# Tuning a minibinder against a Methanoregula response regulator

A phenylalanine on a helix of the target, a response regulator from Methanoregula, is the landmark of this site. Leucines, a valine and a methionine form a hydrophobic patch beside it, bordered by acidic and polar residues.

Target sequence: MEDSMISALVVDPDPAMGSYISDICEKTGSFKVHTAESGEAALVWLFTNDVDVIVSGSRMPEMTGVELLRSLREQNLQIPFIFFTEEDSSALKNEAYINDAYGFITRRGTEKKPFLDLMRLMYWAAGYNDRMD

Starting design, an 86-residue minibinder: SIEEVEEIMEKMAEKLKIVFEIIRLLRKGKADKEVSKEILKEILKEVEEAIKEVEEIAKEIDDKKVKRKLSWLKILKWIIEKALKR

Binder helices 1 and 3 meet around that phenylalanine, target F47. Each mutant is made from and compared with the template, meaning the best design so far. All structures and effects on binding described here come from computation, not experiment.

1. F20->H + R68->Y greatly reduces predicted binding. On binder helix 1, F20 lies against target E40, L43, V44 and M63, whereas histidine meets A41 and V44. On helix 3, the salt bridge from R68 to target D50 becomes a tyrosine hydrogen bond, with added packing on target L77 and M132. The binder shifts, and its R27 loses a salt bridge to target E62. A more polar ring at position 20 may suit the patch poorly, but either change could be responsible.

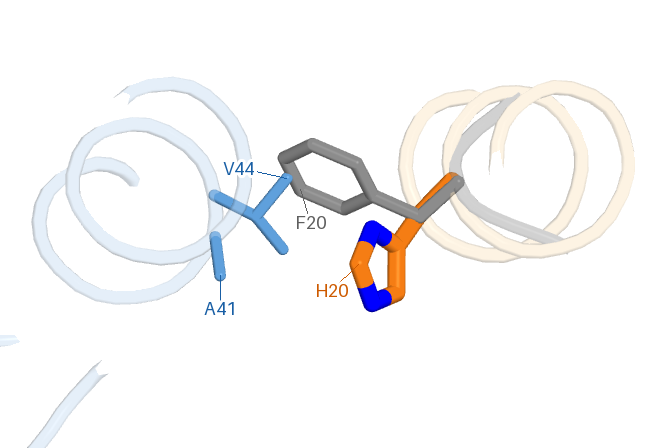
F20->H near target A41 and V44, with the old binder laid onto the new pose, the old side chain gray, the new one orange and target residues blue. Each close-up shows one of several predicted models, with close polar atoms joined by dashes; the text goes by what most predictions agree on, which may be fewer bonds.

2. E7->R + I75->V improves predicted binding, and this mutant becomes the template. Binder position 7 has no lasting contact with the target as either residue. On helix 3, I75 rests on target Q75 and L77, while the smaller valine rests on target S71 and Q75. Valine may fit there more comfortably, although the charge reversal at position 7 could also contribute.

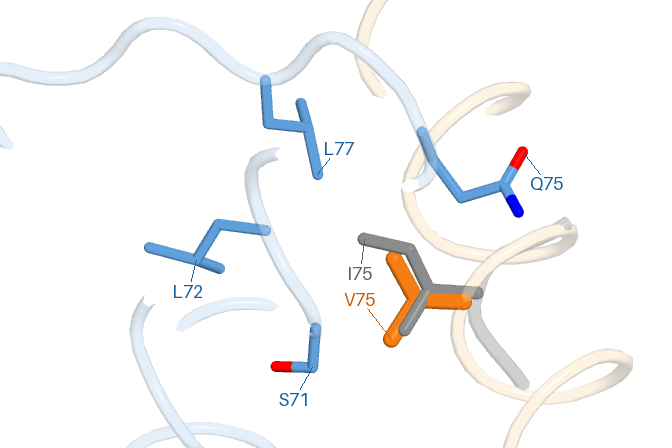
I75->V beside target S71, L72, Q75 and L77.

3. With S71->T + L73->F, predicted binding is sharply reduced. Both helix 3 positions gain contact: threonine adds target Q75 to L77, and phenylalanine presses on target F47, which leucine only grazes. However, binder K69 loses its hydrogen bond to the target F47 backbone and its salt bridge to D50, and binder W72 leaves target L43. The added bulk may displace useful neighbors.

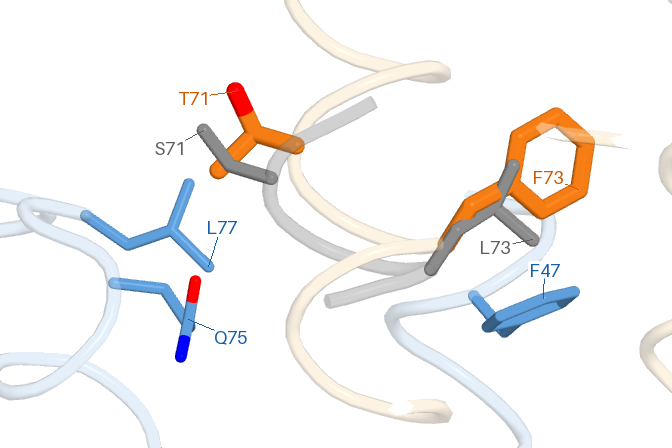
S71->T + L73->F with target F47, Q75 and L77.

4. L16->I + R68->Y leaves predicted binding much reduced. On helix 1, isoleucine meets the same target residues as leucine, L43, V44 and F47, though binder F20 loses target V44. Tyrosine gives up the salt bridge to target D50 and lies against target L77. The lost charge pair and isoleucine's branching near the backbone are both plausible costs.

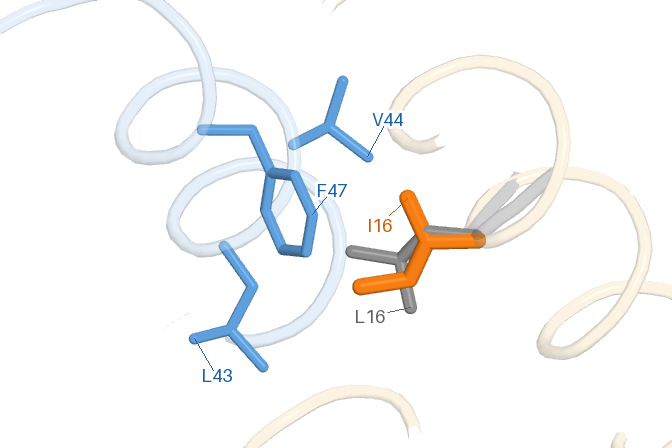
L16->I against target L43, V44 and F47.

5. For A13->Y + R68->K, predicted binding is strongly reduced. Lysine preserves the salt bridge to target D50, and tyrosine extends the helix 1 contact from target F47 to T48. New contacts form elsewhere, but binder L16, K17 and F20 lose target L43, V44 and M63, respectively. A large ring in alanine's place may wedge helix 1 away from the patch.

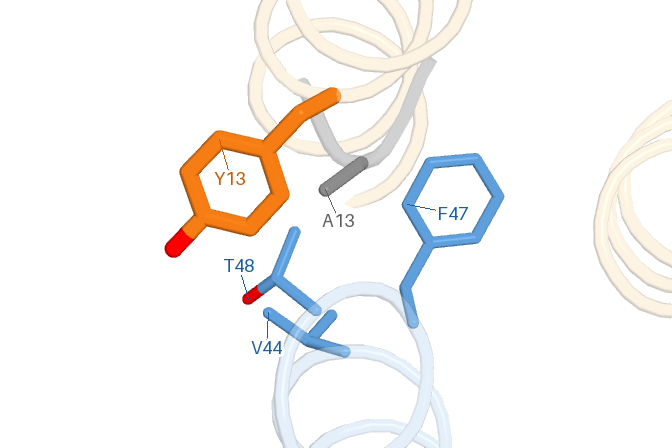
A13->Y near target V44, F47 and T48.

6. M9->T + F20->I reduces predicted binding by a wide margin. Threonine keeps methionine's contact with target F47, but isoleucine covers only target E40 and V44, giving up L43 and M63. Binder L16, K17 and K69 also lose contacts, despite gains elsewhere on helix 3. As with histidine, the replacement at position 20 seems to lack phenylalanine's hydrophobic reach.

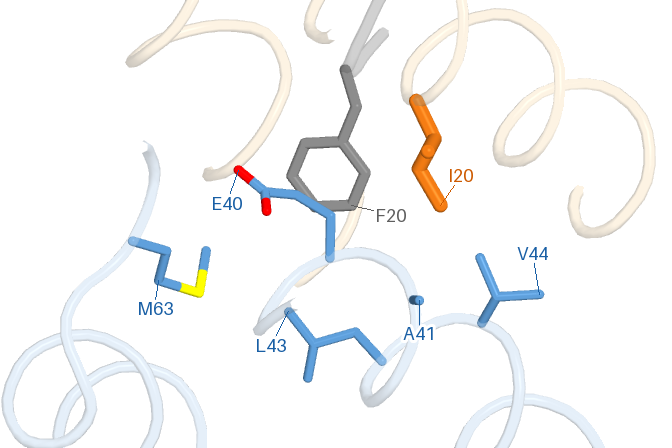
F20->I with target E40, A41, L43, V44 and M63.

7. After L16->V + K69->R, predicted binding is greatly reduced. Arginine retains lysine's links to target F47 and D50 and adds packing and a backbone hydrogen bond at T48. The shorter valine no longer reaches target L43, while binder F20 loses target V44 and binder R27 loses target E62. Extra hydrogen bonds from helix 3 apparently cannot offset a poorer fit along helix 1.

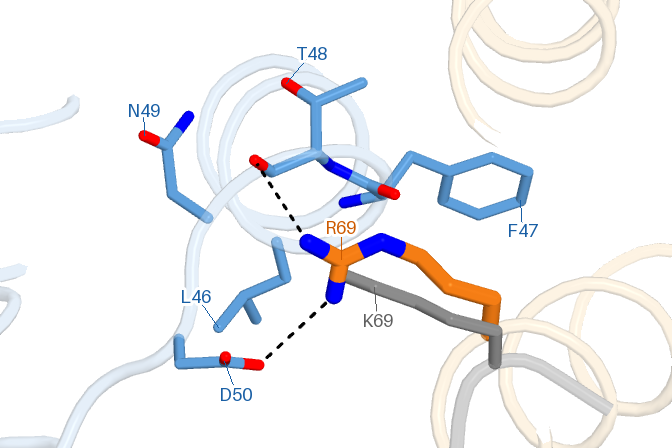
K69->R beside target L46, F47, T48, N49 and D50.

8. A13->G + L73->Q brings a large reduction in predicted binding. Without alanine's methyl group, binder position 13 hardly reaches target F47. Glutamine, like leucine before it, only skims that residue, and binder K69 loses its hydrogen bond to the target backbone there. Glycine also tends to destabilize helices, so the cost may involve both packing and the binder's fold.

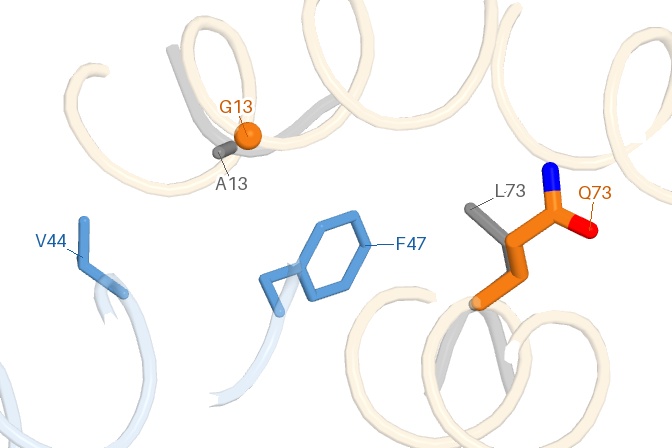
A13->G + L73->Q near target V44 and F47.

9. With K65->L + L76->V, predicted binding is steeply reduced. On helix 3, position 65 stays at the fringe of target D50, and position 76 still contacts target F47. Binder S71 even gains a hydrogen bond to the backbone of target Q75. The contacts do not explain this result, though valine's shorter reach and weaker helix preference are possible factors.

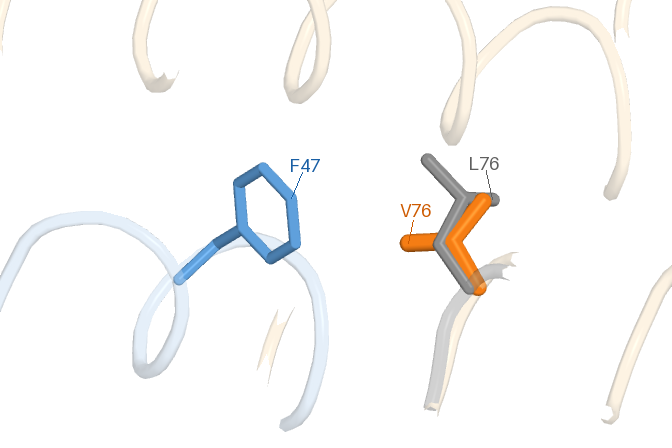
L76->V against target F47.

10. K69->Y + W72->I reduces predicted binding. Binder W72 spreads from helix 3 across target L43, L46, F47, L72, L77 and I79, of which isoleucine retains L46, F47 and L77. Tyrosine at position 69 forfeits lysine's backbone hydrogen bond to target F47 and salt bridge to D50. Both the smaller hydrophobic surface and the missing polar links could matter.

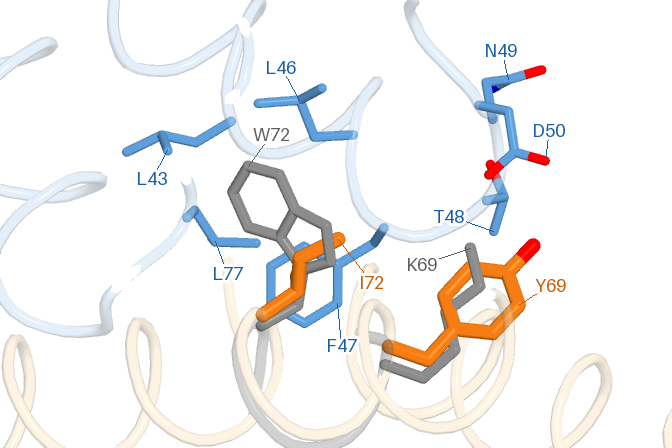
K69->Y + W72->I among target residues including L43, L46, F47, D50 and L77.

11. For R24->S + L76->M, predicted binding is improved, and both changes enter the template. On helix 1, serine forms a hydrogen bond with target E62, which arginine scarcely contacts. Methionine takes over leucine's place against target F47, where its flexible, unbranched chain may conform better to the ring. Neither change is tested alone, so the credit cannot be assigned.

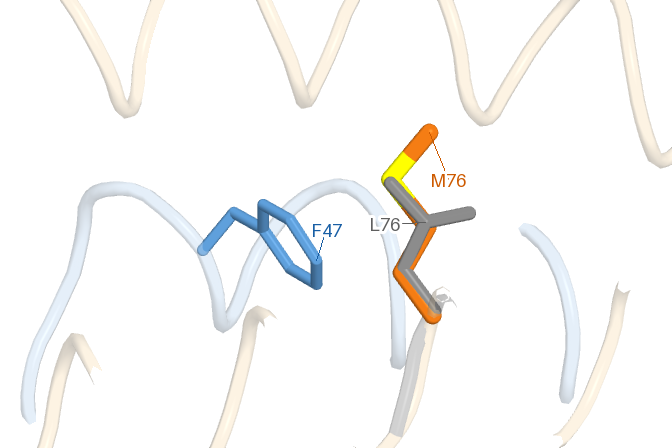
L76->M against target F47.

12. A13->T + K17->W gives reduced predicted binding. Both helix 1 residues broaden their contacts, threonine adding target V44 to F47 and tryptophan adding target A41 to V44. Binder R68 also regains a salt bridge to target D50 that the template now lacks. Yet binder L16 loses target L43, as in mutant 5, suggesting that extra bulk here disturbs how the helix sits.

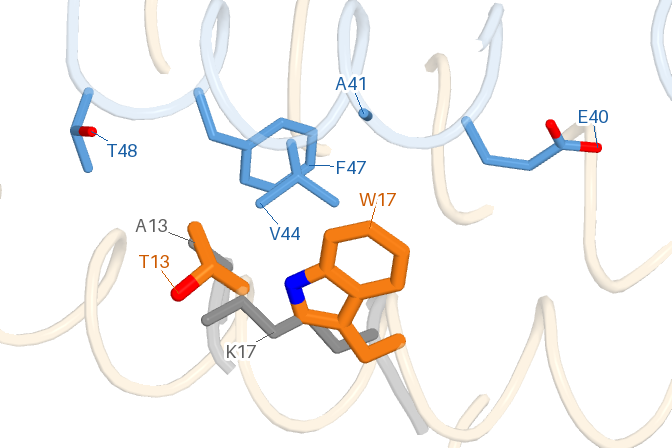
A13->T + K17->W with target E40, A41, V44, F47 and T48.

13. W72->Y + W78->S improves predicted binding, making this the new template. Tyrosine keeps an aromatic ring on target L46, F47 and L77 while releasing L43, L72 and I79. Serine abandons the packing of binder W78 on target S71 and E74. Meanwhile, binder S71 gains a hydrogen bond to the target Q75 backbone, and binder K82 forms a salt bridge with target E74. Smaller side chains may let helix 3 settle into these polar contacts.

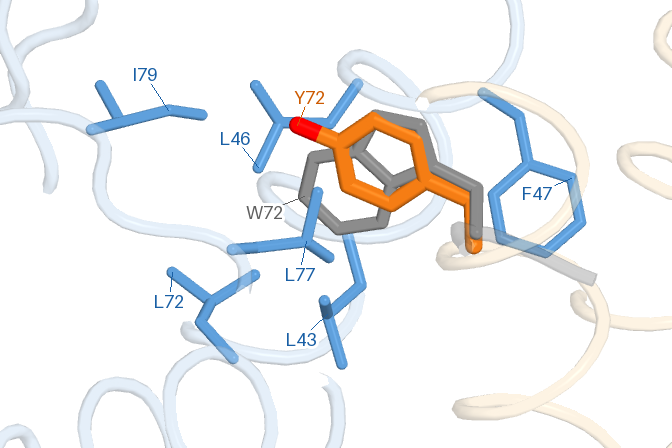
W72->Y among target L43, L46, F47, L72, L77 and I79.

14. After F20->M + K82->R, predicted binding is reduced. Arginine maintains the salt bridge to target E74, but methionine holds only target E40, losing L43, V44 and M63. That points to position 20 as the likelier cause, and suggests that phenylalanine's broad, rigid shape matters along with its hydrophobicity.

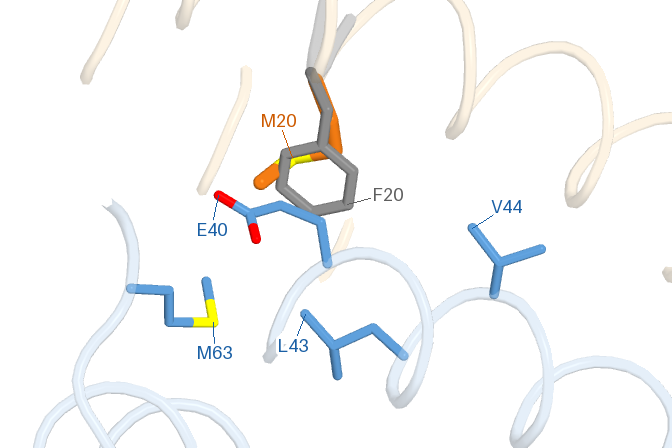
F20->M near target E40, L43, V44 and M63.

15. K74->Q + K82->W leaves predicted binding essentially unchanged, and the template is kept. Glutamine lies against target Q75 as lysine does. Tryptophan loses the salt bridge to target E74 and finds no stable partner, while binder E10 picks up target T48. That salt bridge seems dispensable here, as exposed charge pairs often are.

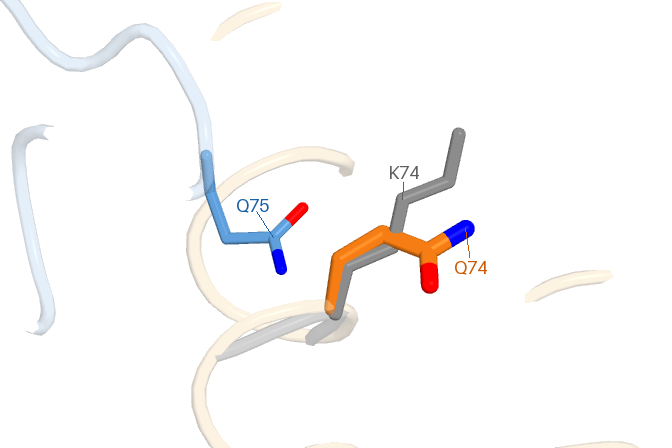
K74->Q beside target Q75.

16. With A13->G + L16->A, predicted binding is reduced. In the template, A13 sits on target F47 and L16 spans target L43, V44 and F47. Their replacements merely brush V44 and F47. Binder F20 also loses target M63, and binder Y72 loses target F47, so trimming helix 1 appears to loosen the surrounding hydrophobic cluster.

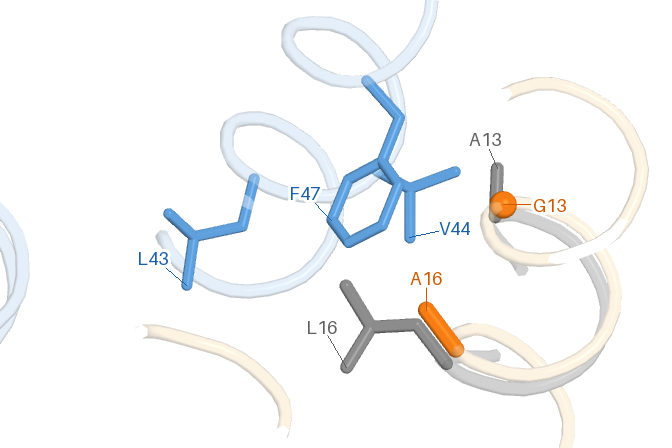
A13->G + L16->A with target L43, V44 and F47.

17. K28->N + Y72->N reduces predicted binding. Binder position 28 gives up only a faint contact with target E62. Asparagine at position 72 still touches target F47 and hydrogen bonds to the backbone of L46, but lacks tyrosine's packing on L46 and L77. Although binder R68 and K69 gain hydrogen bonds to the target backbone, a small amide is probably a poor cover for these leucines.

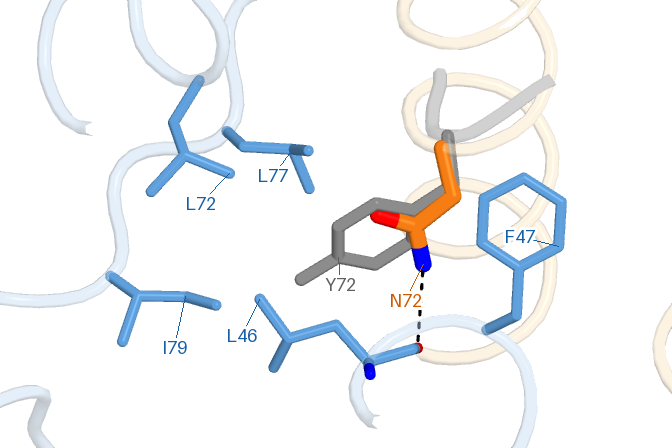
Y72->N among target L46, F47, L72, L77 and I79.

18. For L16->M + L73->R, predicted binding is heavily reduced. Methionine keeps target F47 but loses L43 and V44, and arginine lacks even leucine's light touch on F47. Binder M12 and F20 also lose target F47 and M63, respectively. Leucine's shape may matter at position 16, while L73, with so little target contact, might support the binder's own fold.

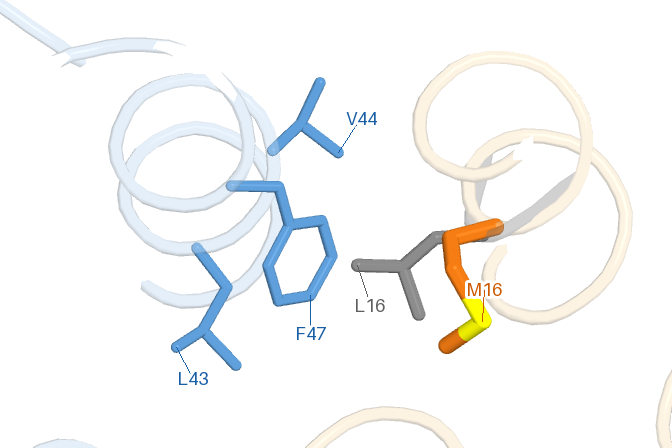
L16->M near target L43, V44 and F47.

19. K65->R + K69->L results in reduced predicted binding. In this template, binder K69 only skirts target F47, T48 and D50, and leucine makes firmer contact with F47. Arginine at position 65 loses a marginal contact with target D50. These contacts offer no clear explanation, though removing a positive charge near an acidic residue may play a part.

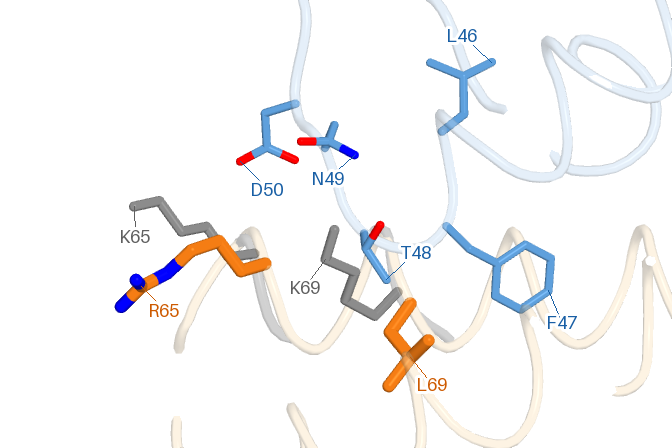
K65->R + K69->L with target L46, F47, T48, N49 and D50.

The best design is mutant 13, which carries E7->R + R24->S + W72->Y + I75->V + L76->M + W78->S. Its predicted binding is greatly improved over the start, and its interface is modelled with confidence.

Final sequence: SIEEVERIMEKMAEKLKIVFEIISLLRKGKADKEVSKEILKEILKEVEEAIKEVEEIAKEIDDKKVKRKLSYLKVMKSIIEKALKR

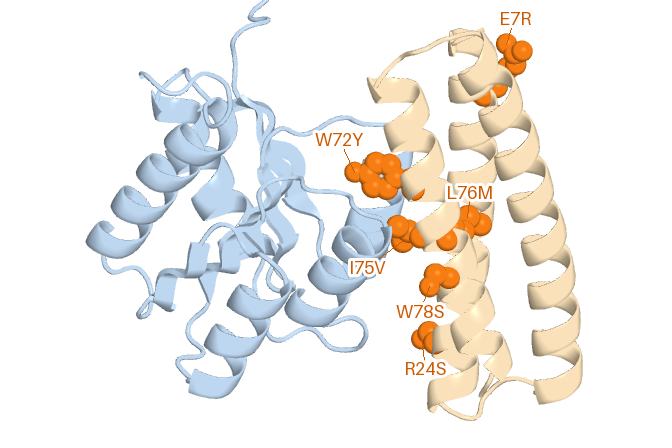
The whole final complex, with the target pale blue, the binder pale orange and side chains that differ from the start as orange spheres.

The predictions favor a binder that surrounds target F47 with closely fitted hydrophobic side chains, here M9, M12, A13, L16, Y72 and M76. Because every mutant pairs its changes, preferences at single positions remain inferences. On helix 1, the favored residues are a small alanine at 13, leucine at 16 to span target L43, V44 and F47, and phenylalanine at 20 to reach target M63. On helix 3, they are an aromatic ring at 72, a compact valine at 75, and methionine or leucine at 76. Around the rim, the favored design pairs binder S24 and R27 with target E62, and binder S71 with the backbone of target Q75. It has a small residue at 78, and its K82 salt bridge appears optional.

The predictions argue against glycine or added bulk at binder position 13, reshaping L16 or F20, replacing L73, and shortening position 76 to valine. Every mutant that alters K65, R68 or K69 also has reduced predicted binding, so these are best retained despite their variable contacts. Above all, they disfavor new contacts that come at the expense of helix 1's fit on target L43, V44 and F47.